Student: The target is a bacterial HNH/Endo VII superfamily nuclease toxins domain-containing protein.

Its sequence is: MGLARCICDSEVKNSAPKNMTPEGAGRRGAFNEAKRQSGIPTSQQPSRVIHNVDKRGNRQPGKIYEFEVAAPGGGIKKVRVRDDSGGHDFGTGNPQNRGAHFNDESGFHYDY

The starting minibinder is: MSDEEIVDELQLRYDAFKAAAEIEGLTNDPRLQRMLRRFERALERLKRNPSDERLQRYLQRMAREIRRYLSEKAAASS

Modelled complex:
Amino acid sequence: MGLARCICDSEVKNSAPKNMTPEGAGRRGAFNEAKRQSGIPTSQQPSRVIHNVDKRGNRQPGKIYEFEVAAPGGGIKKVRVRDDSGGHDFGTGNPQNRGAHFNDESGFHYDY
Amino acid sequence: MSDEEIVDELQLRYDAFKAAAEIEGLTNDPRLQRMLRRFERALERLKRNPSDERLQRYLQRMAREIRRYLSEKAAASS
Repeated sequence: MGLARCICDSEVKNSAPKNMTPEGAGRRGAFNEAKRQSGIPTSQQPSRVIHNVDKRGNRQPGKIYEFEVAAPGGGIKKVRVRDDSGGHDFGTGNPQNRGAHFNDESGFHYDY
Repeated sequence: MSDEEIVDELQLRYDAFKAAAEIEGLTNDPRLQRMLRRFERALERLKRNPSDERLQRYLQRMAREIRRYLSEKAAASS
């Protein structure tokens, strides 16, 4: 239902966050949609790419793509798109399982 | 920026170019693959002699060329 609903202290985790990827768009389309939602021109290339890490700083599959975009008040801001290419696997049948996807800084998910 | 920092930045740019190529579906594009191979080989040479300013400038020019090519392909497919 919500586009980037955070699963926090809800009593039941019975749904995964909504997929924002346009139907049929594939990985490229998922990435481009993450760019559009983040205010990044789709033709812009990342200024930096680093390894994906978990919350503890351990290396995970995937990358973090960093872009330098014009800030609304002038100057440059850095915006990141995370590639969780390993997805999430909490065990067979877990409704929180998710395949490979991108995340933006707002918490939206873009499956590919 | 120190020579080692320049090498590190160029490595990150190379990794970004490869990641972008995969996303844009260009892993089989022969022109891009030639540019990436040349960049990688030159970067390995720079790692052995990080103070080589001519090689630093060459890699910076190649990075701009690859970036322009990727941006052109991304715009054409949007």

Tutor: All the structures and outcomes here are computed predictions, with no experimental test behind them.

Student: Ala16, in the binder's first helix, rests against the target's Val49. What does Ala16→Lys do?

Tutor: It is expected to hurt, so the starting sequence remains our template, the best design so far. The model finds no reliable placement for the variant. A long, charged lysine may fit poorly where a methyl group meets a hydrophobic valine.

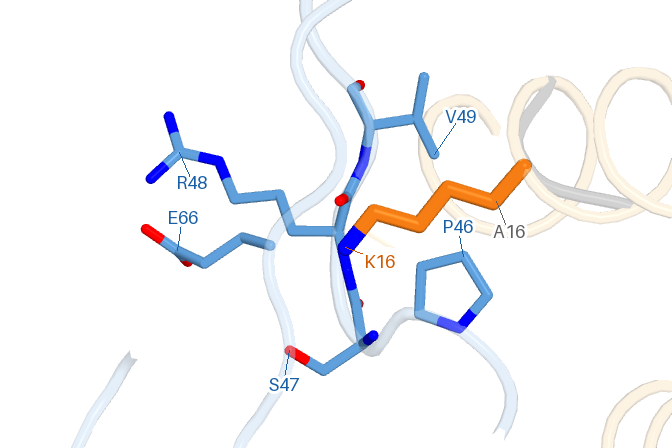
Ala16→Lys overlaid on the template's pose, with the old side chain gray, the new one orange, and target residues including Arg48 and Val49 blue. Here and below, any dashes link polar atoms that lie close in one sampled model; some don't hold up in repeat predictions, and the text doesn't count them.

Student: In the binder's third helix, Leu70 lies against target Gln45. What about Leu70→Tyr?

Tutor: That design scores below the template, and its position on the target is uncertain. Perhaps the rigid ring cannot settle against the glutamine as leucine does.

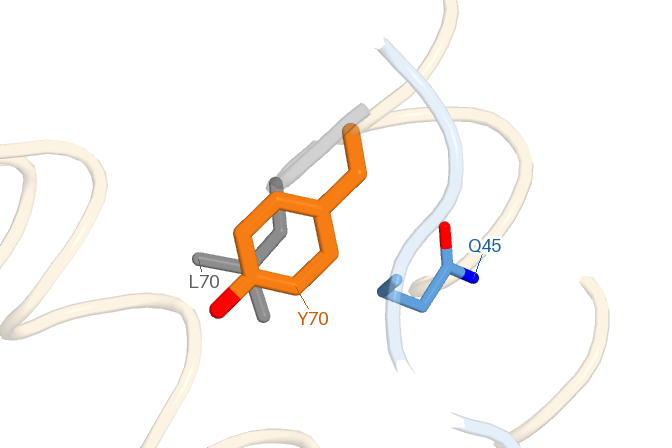
Leu70→Tyr beside target Gln45.

Student: Next door, binder Ser71 hydrogen-bonds to the backbone of target Ser43. How does Ser71→Asn fare?

Tutor: It is less likely to bind, by the model, and yields no dependable contacts. Asparagine can also form hydrogen bonds, but may be too large for this close approach.

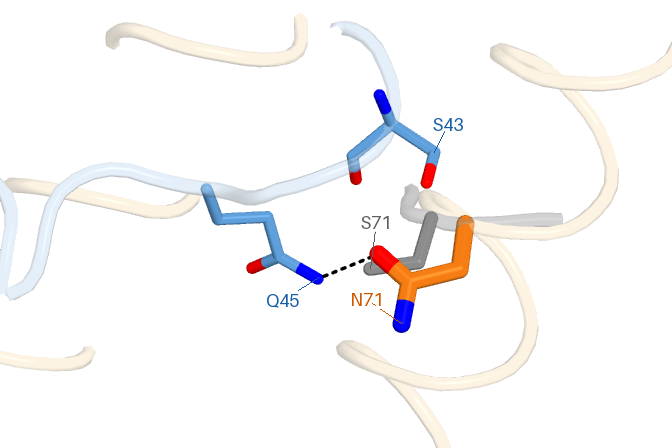
Ser71→Asn with target Ser43 and Gln45.

Student: Ile23, in the binder's first helix, nestles against target Arg28, Phe31 and Tyr65. What happens with Ile23→Asn?

Tutor: The mutation is expected to hurt. No clear binding arrangement emerges, plausibly because a polar amide is a poor replacement for hydrocarbon against an aromatic patch.

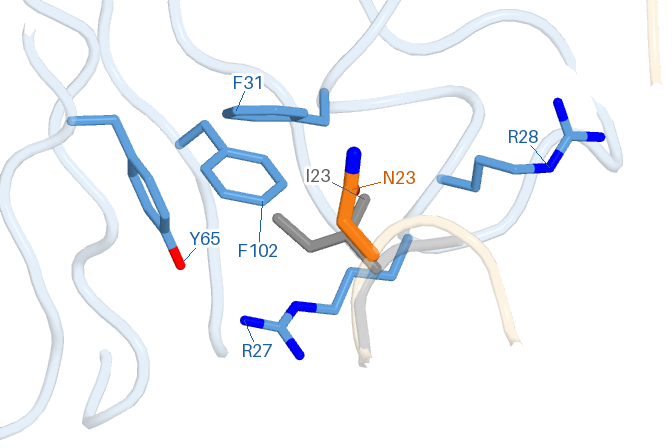
Ile23→Asn overlaid on the template's pose, near target Arg28, Phe31, Tyr65 and Phe102.

Student: Back at binder Leu70, against target Gln45, what does Leu70→Val give?

Tutor: A design that scores below the template and cannot be placed with confidence. Valine is shorter and less favorable in a helix. Taken with the tyrosine result, this suggests that leucine's particular shape suits the spot.

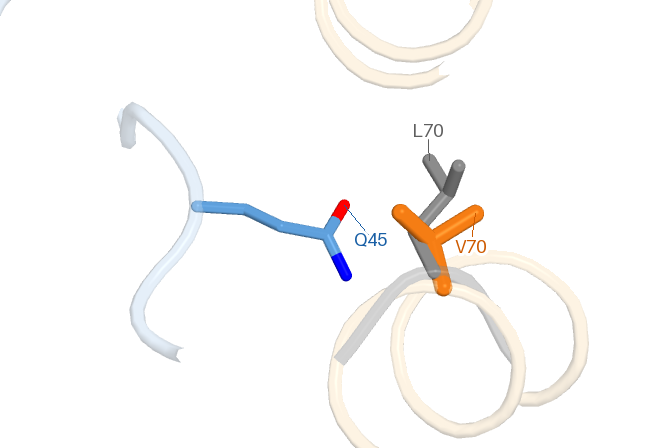
Leu70→Val beside target Gln45.

Student: Glu24, in the binder's first helix, leans on target Arg28. How about Glu24→Leu?

Tutor: By the model, binding becomes less likely. The new contacts are uncertain, but leucine has no polar tip, which may be a drawback beside this polar part of the target.

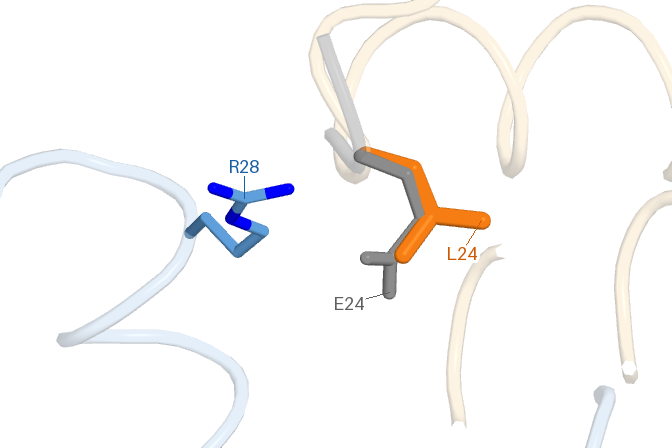
Glu24→Leu beside target Arg28.

Student: Take binder Ser71 again, with its hydrogen bond to the target's Ser43 backbone. What does Ser71→Arg do?

Tutor: It scores below the template, with no trustworthy picture of the complex. Arginine is probably too long to stand in for a small hydroxyl so near the target's main chain.

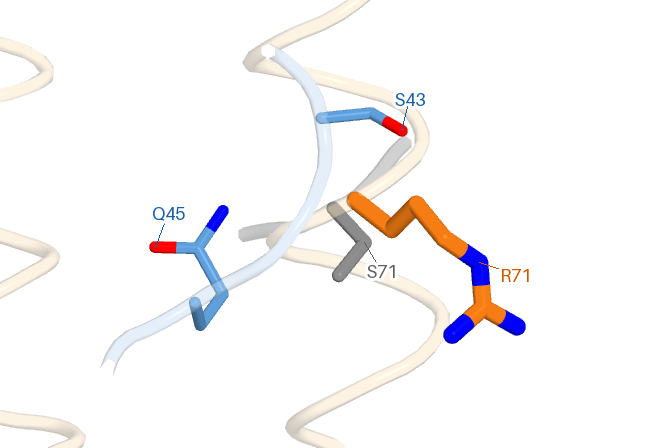
Ser71→Arg with target Ser43 and Gln45.

Student: Glu22, in the binder's first helix, only grazes target Arg27. What about Glu22→Trp?

Tutor: This is expected to hurt, and the model leaves the docking unresolved. Even with little direct contact, glutamate may offer the arginine a charge attraction that tryptophan lacks.

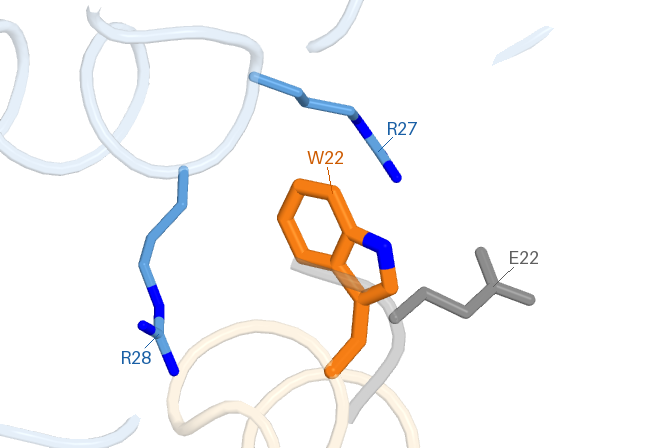
Glu22→Trp with target Arg27 and Arg28.

Student: And Glu24→Lys, where the binder's glutamate lies against target Arg28?

Tutor: The model makes that design less likely to bind and gives it no firm placement. A positive lysine could be repelled by the arginine. The template is still the starting sequence.

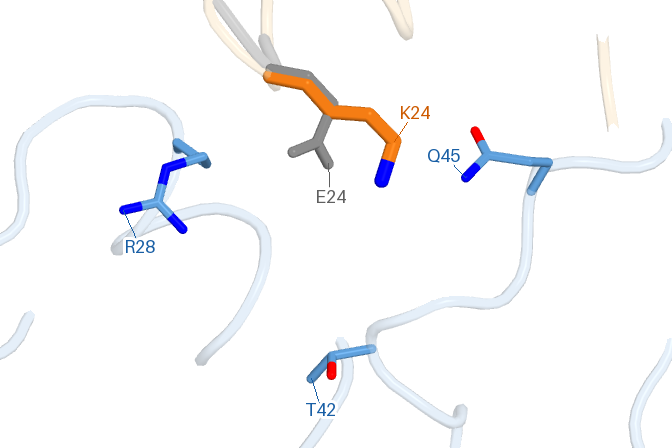
Glu24→Lys overlaid on the template's pose, with target Arg28, Thr42 and Gln45.

Student: Ala20, in the binder's first helix, makes only faint contact with target Gln45. What does Ala20→Ser do?

Tutor: It scores above the template and is carried forward. Ser20 hydrogen-bonds to target Gln45, so the likely benefit is a polar partner for that amide at little cost in space.

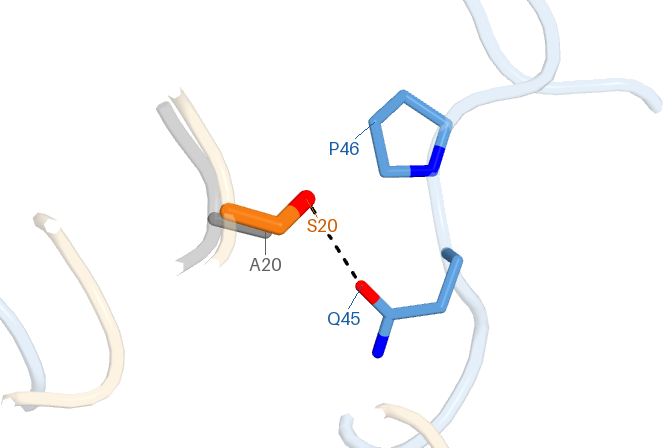
Ala20→Ser with target Gln45 and Pro46.

Student: In this template, binder Ser71 just brushes target Ser43 and Gln45. How does Ser71→Asp compare?

Tutor: It scores far below, and no convincing complex is predicted. Aspartate is larger than serine and normally cannot donate a hydrogen bond from its side chain, either of which could matter near the target's backbone.

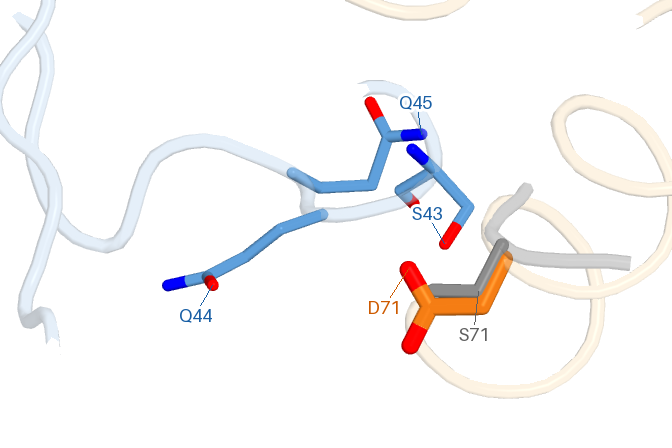
Ser71→Asp with target Ser43, Gln44 and Gln45.

Student: Binder Glu22 still has only a glancing contact with target Arg27. What about Glu22→Tyr?

Tutor: That is expected to hurt a great deal. The variant's contacts cannot be trusted, but both aromatic replacements remove a negative charge near the arginine and add bulk. Either change could be responsible.

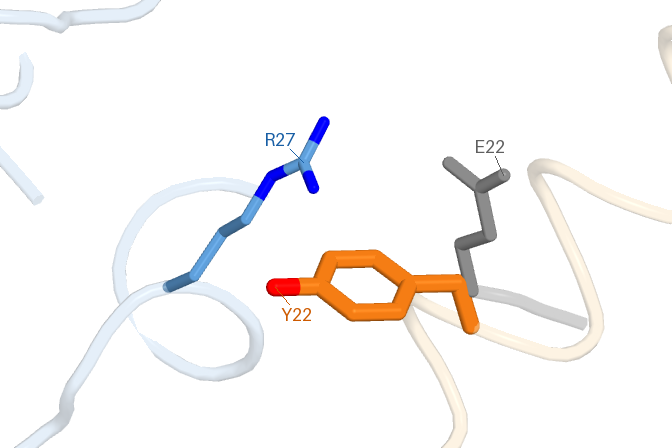
Glu22→Tyr beside target Arg27.

Student: Asp15, in the binder's first helix, has no consistent contact with the target. What happens with Asp15→Glu?

Tutor: The design is more likely to bind, by the model, and becomes the template, with Ser20 retained. Glu15 makes no lasting contact either, so the interface does not explain the gain. Glutamate generally favors helices more than aspartate does, which might steady the binder.

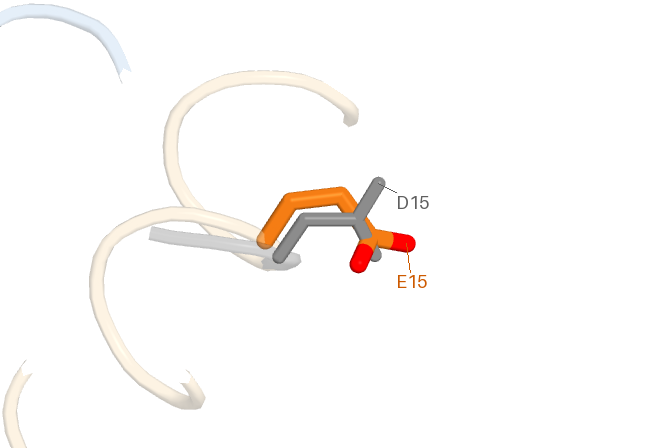
Asp15→Glu, with no target residue near enough to be drawn.

Student: Binder Ser71 now hydrogen-bonds to the backbone of target Ser43. What does Ser71→Leu give?

Tutor: A design scoring far below the template, with no settled position on the target. Leucine removes the hydroxyl and probably crowds the target's loop.

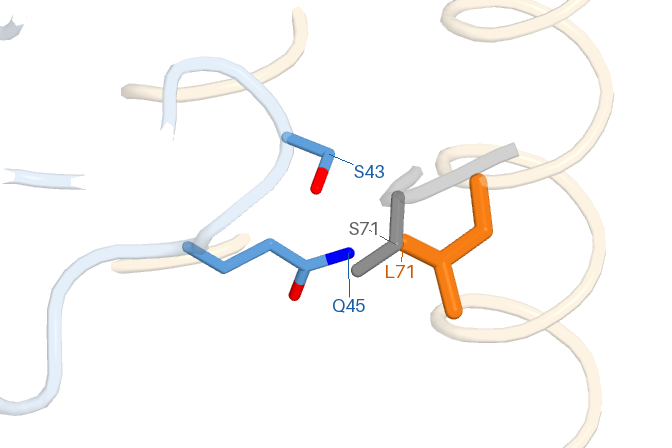
Ser71→Leu with target Ser43 and Gln45.

Student: Binder Glu24 only skims target Arg28 in this template. How about Glu24→Tyr?

Tutor: It is expected to help greatly, and joins Ser20 and Glu15 in the template. Tyr24 lies against target Arg28, Phe31 and Asn32, and hydrogen-bonds to target Asn32 and Lys35. The likely advantage is a broad ring that covers the target helix combined with a hydroxyl that reaches polar partners. Glutamate, leucine and lysine all lack that combination.

Contacts shift elsewhere too. Binder Ser71 settles against target Ser43, and the backbones of binder Ala74 and Ser77 hydrogen-bond to target Asn32. Meanwhile, binder Ala16 loses touch with target Val49, as does binder Ala74 with target Ser43.

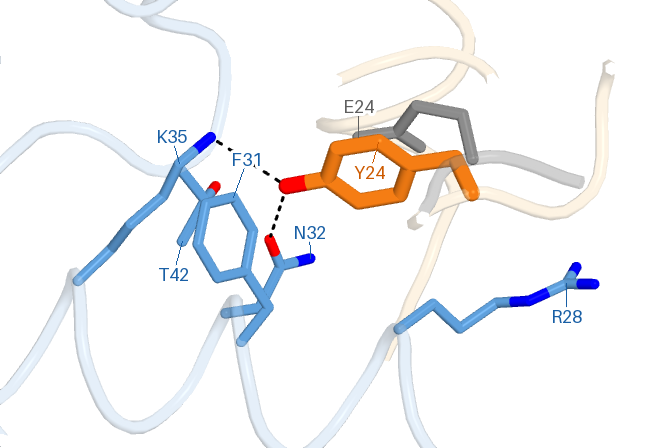
Glu24→Tyr with target Arg28, Phe31, Asn32, Lys35 and Thr42.

Student: With binder Ser71 both touching target Ser43 and bonding to its backbone, what does Ser71→Asn do in this template?

Tutor: It makes binding far less likely, by the model. Yet Asn71 keeps both interactions and adds a hydrogen bond to target Gln45, so the contacts do not account for the drop. The larger side chain may strain the fit, and an added hydrogen bond need not mean a better design.

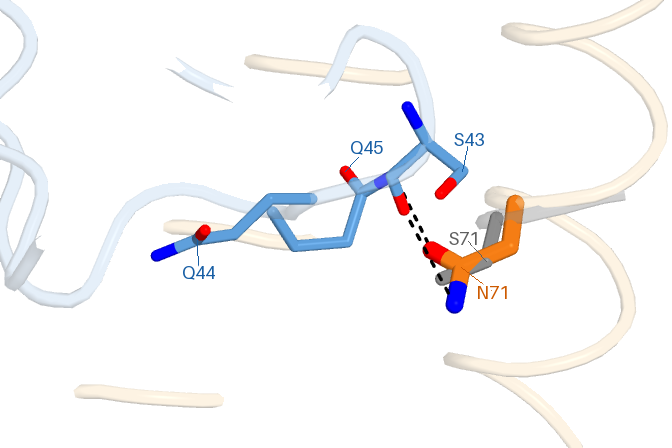
Ser71→Asn with target Ser43, Gln44 and Gln45.

Student: Ala74, in the binder's third helix, hydrogen-bonds through its backbone to target Asn32. What about Ala74→Val?

Tutor: That design scores far below the template. Val74 presses against target Ser43 instead. In the binder's tail, Ser77 loses its contact with target Arg28 and its backbone hydrogen bond to target Asn32, while Ser78 loses its backbone hydrogen bond to target Arg36. The branched side chain may nudge the helix end and tail out of position.

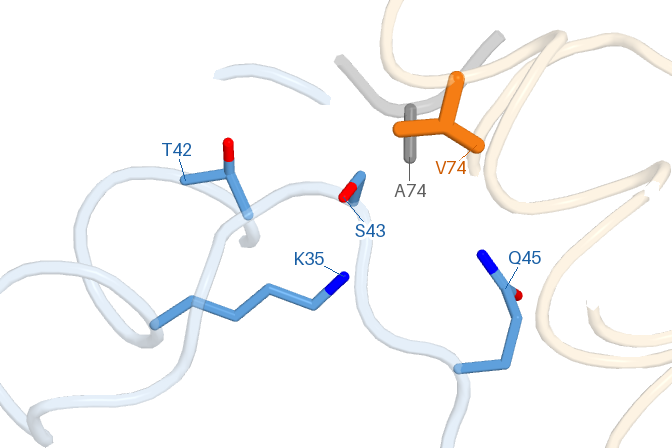
Ala74→Val with target Lys35, Thr42, Ser43 and Gln45.

Student: Leu12, in the binder's first helix, rests on target Arg48. What does Leu12→Gly do?

Tutor: It scores about level with the template, which keeps its leucine. Gly12 has no persistent target contact, and the backbone hydrogen bonds from binder Ser77 to target Asn32 and from binder Ser78 to target Arg36 disappear. This suggests that the leucine contributes little, and that losing those tail bonds is not enough to explain the Ala74→Val result.

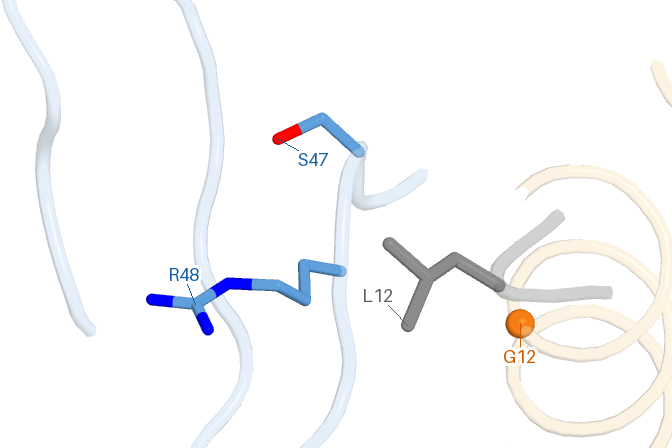
Leu12→Gly with target Ser47 and Arg48.

Student: Which design is best overall?

Tutor: The one carrying Asp15→Glu, Ala20→Ser and Glu24→Tyr. It scores far above the start, and its interface is predicted with confidence.

Its sequence is: MSDEEIVDELQLRYEAFKASAEIYGLTNDPRLQRMLRRFERALERLKRNPSDERLQRYLQRMAREIRRYLSEKAAASS

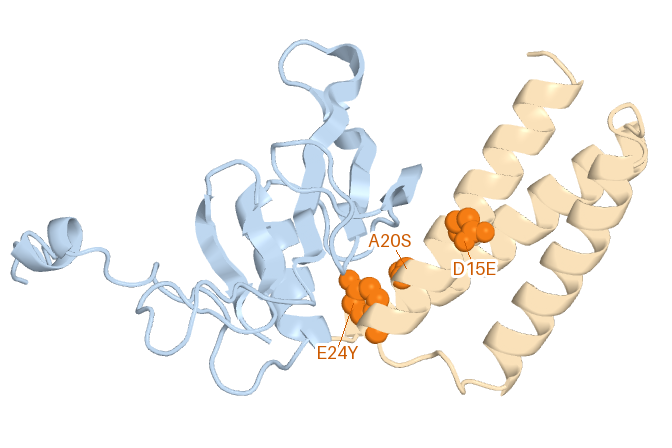
The whole final complex, with the target pale blue, the binder pale orange, and the side chains changed by Asp15→Glu, Ala20→Ser and Glu24→Tyr as orange spheres.

Student: So what does this target want from a binder?

Tutor: On the binder's first helix, the predictions favor tyrosine at 24, with its ring against target Arg28 and Phe31 and hydrogen bonds to target Asn32 and Lys35. Beside it they favor a hydrophobic residue at 23, where isoleucine meets the target's aromatic Phe31, Tyr65 and Phe102. Binder Ala19 also touches target Val49 and Tyr65, though no mutation probes it.

Around the target's loop, they favor a small hydroxyl at binder position 20 and leucine at 70, both meeting target Gln45, as binder Arg67 does. The binder's third helix does best with small residues at 71 and 74: serine to bond with the target's Ser43 backbone, and alanine near the helix end. Glutamate is preferred at binder positions 15 and 22 despite little or no direct contact, while Leu12 appears dispensable.

In the binder, the predictions argue against lysine at 16, aromatic rings at 22, a polar amide at 23, leucine or lysine at 24, tyrosine or valine at 70, and valine at 74. Most consistently, they disfavor enlarging Ser71, whether the replacement is polar, charged or hydrophobic.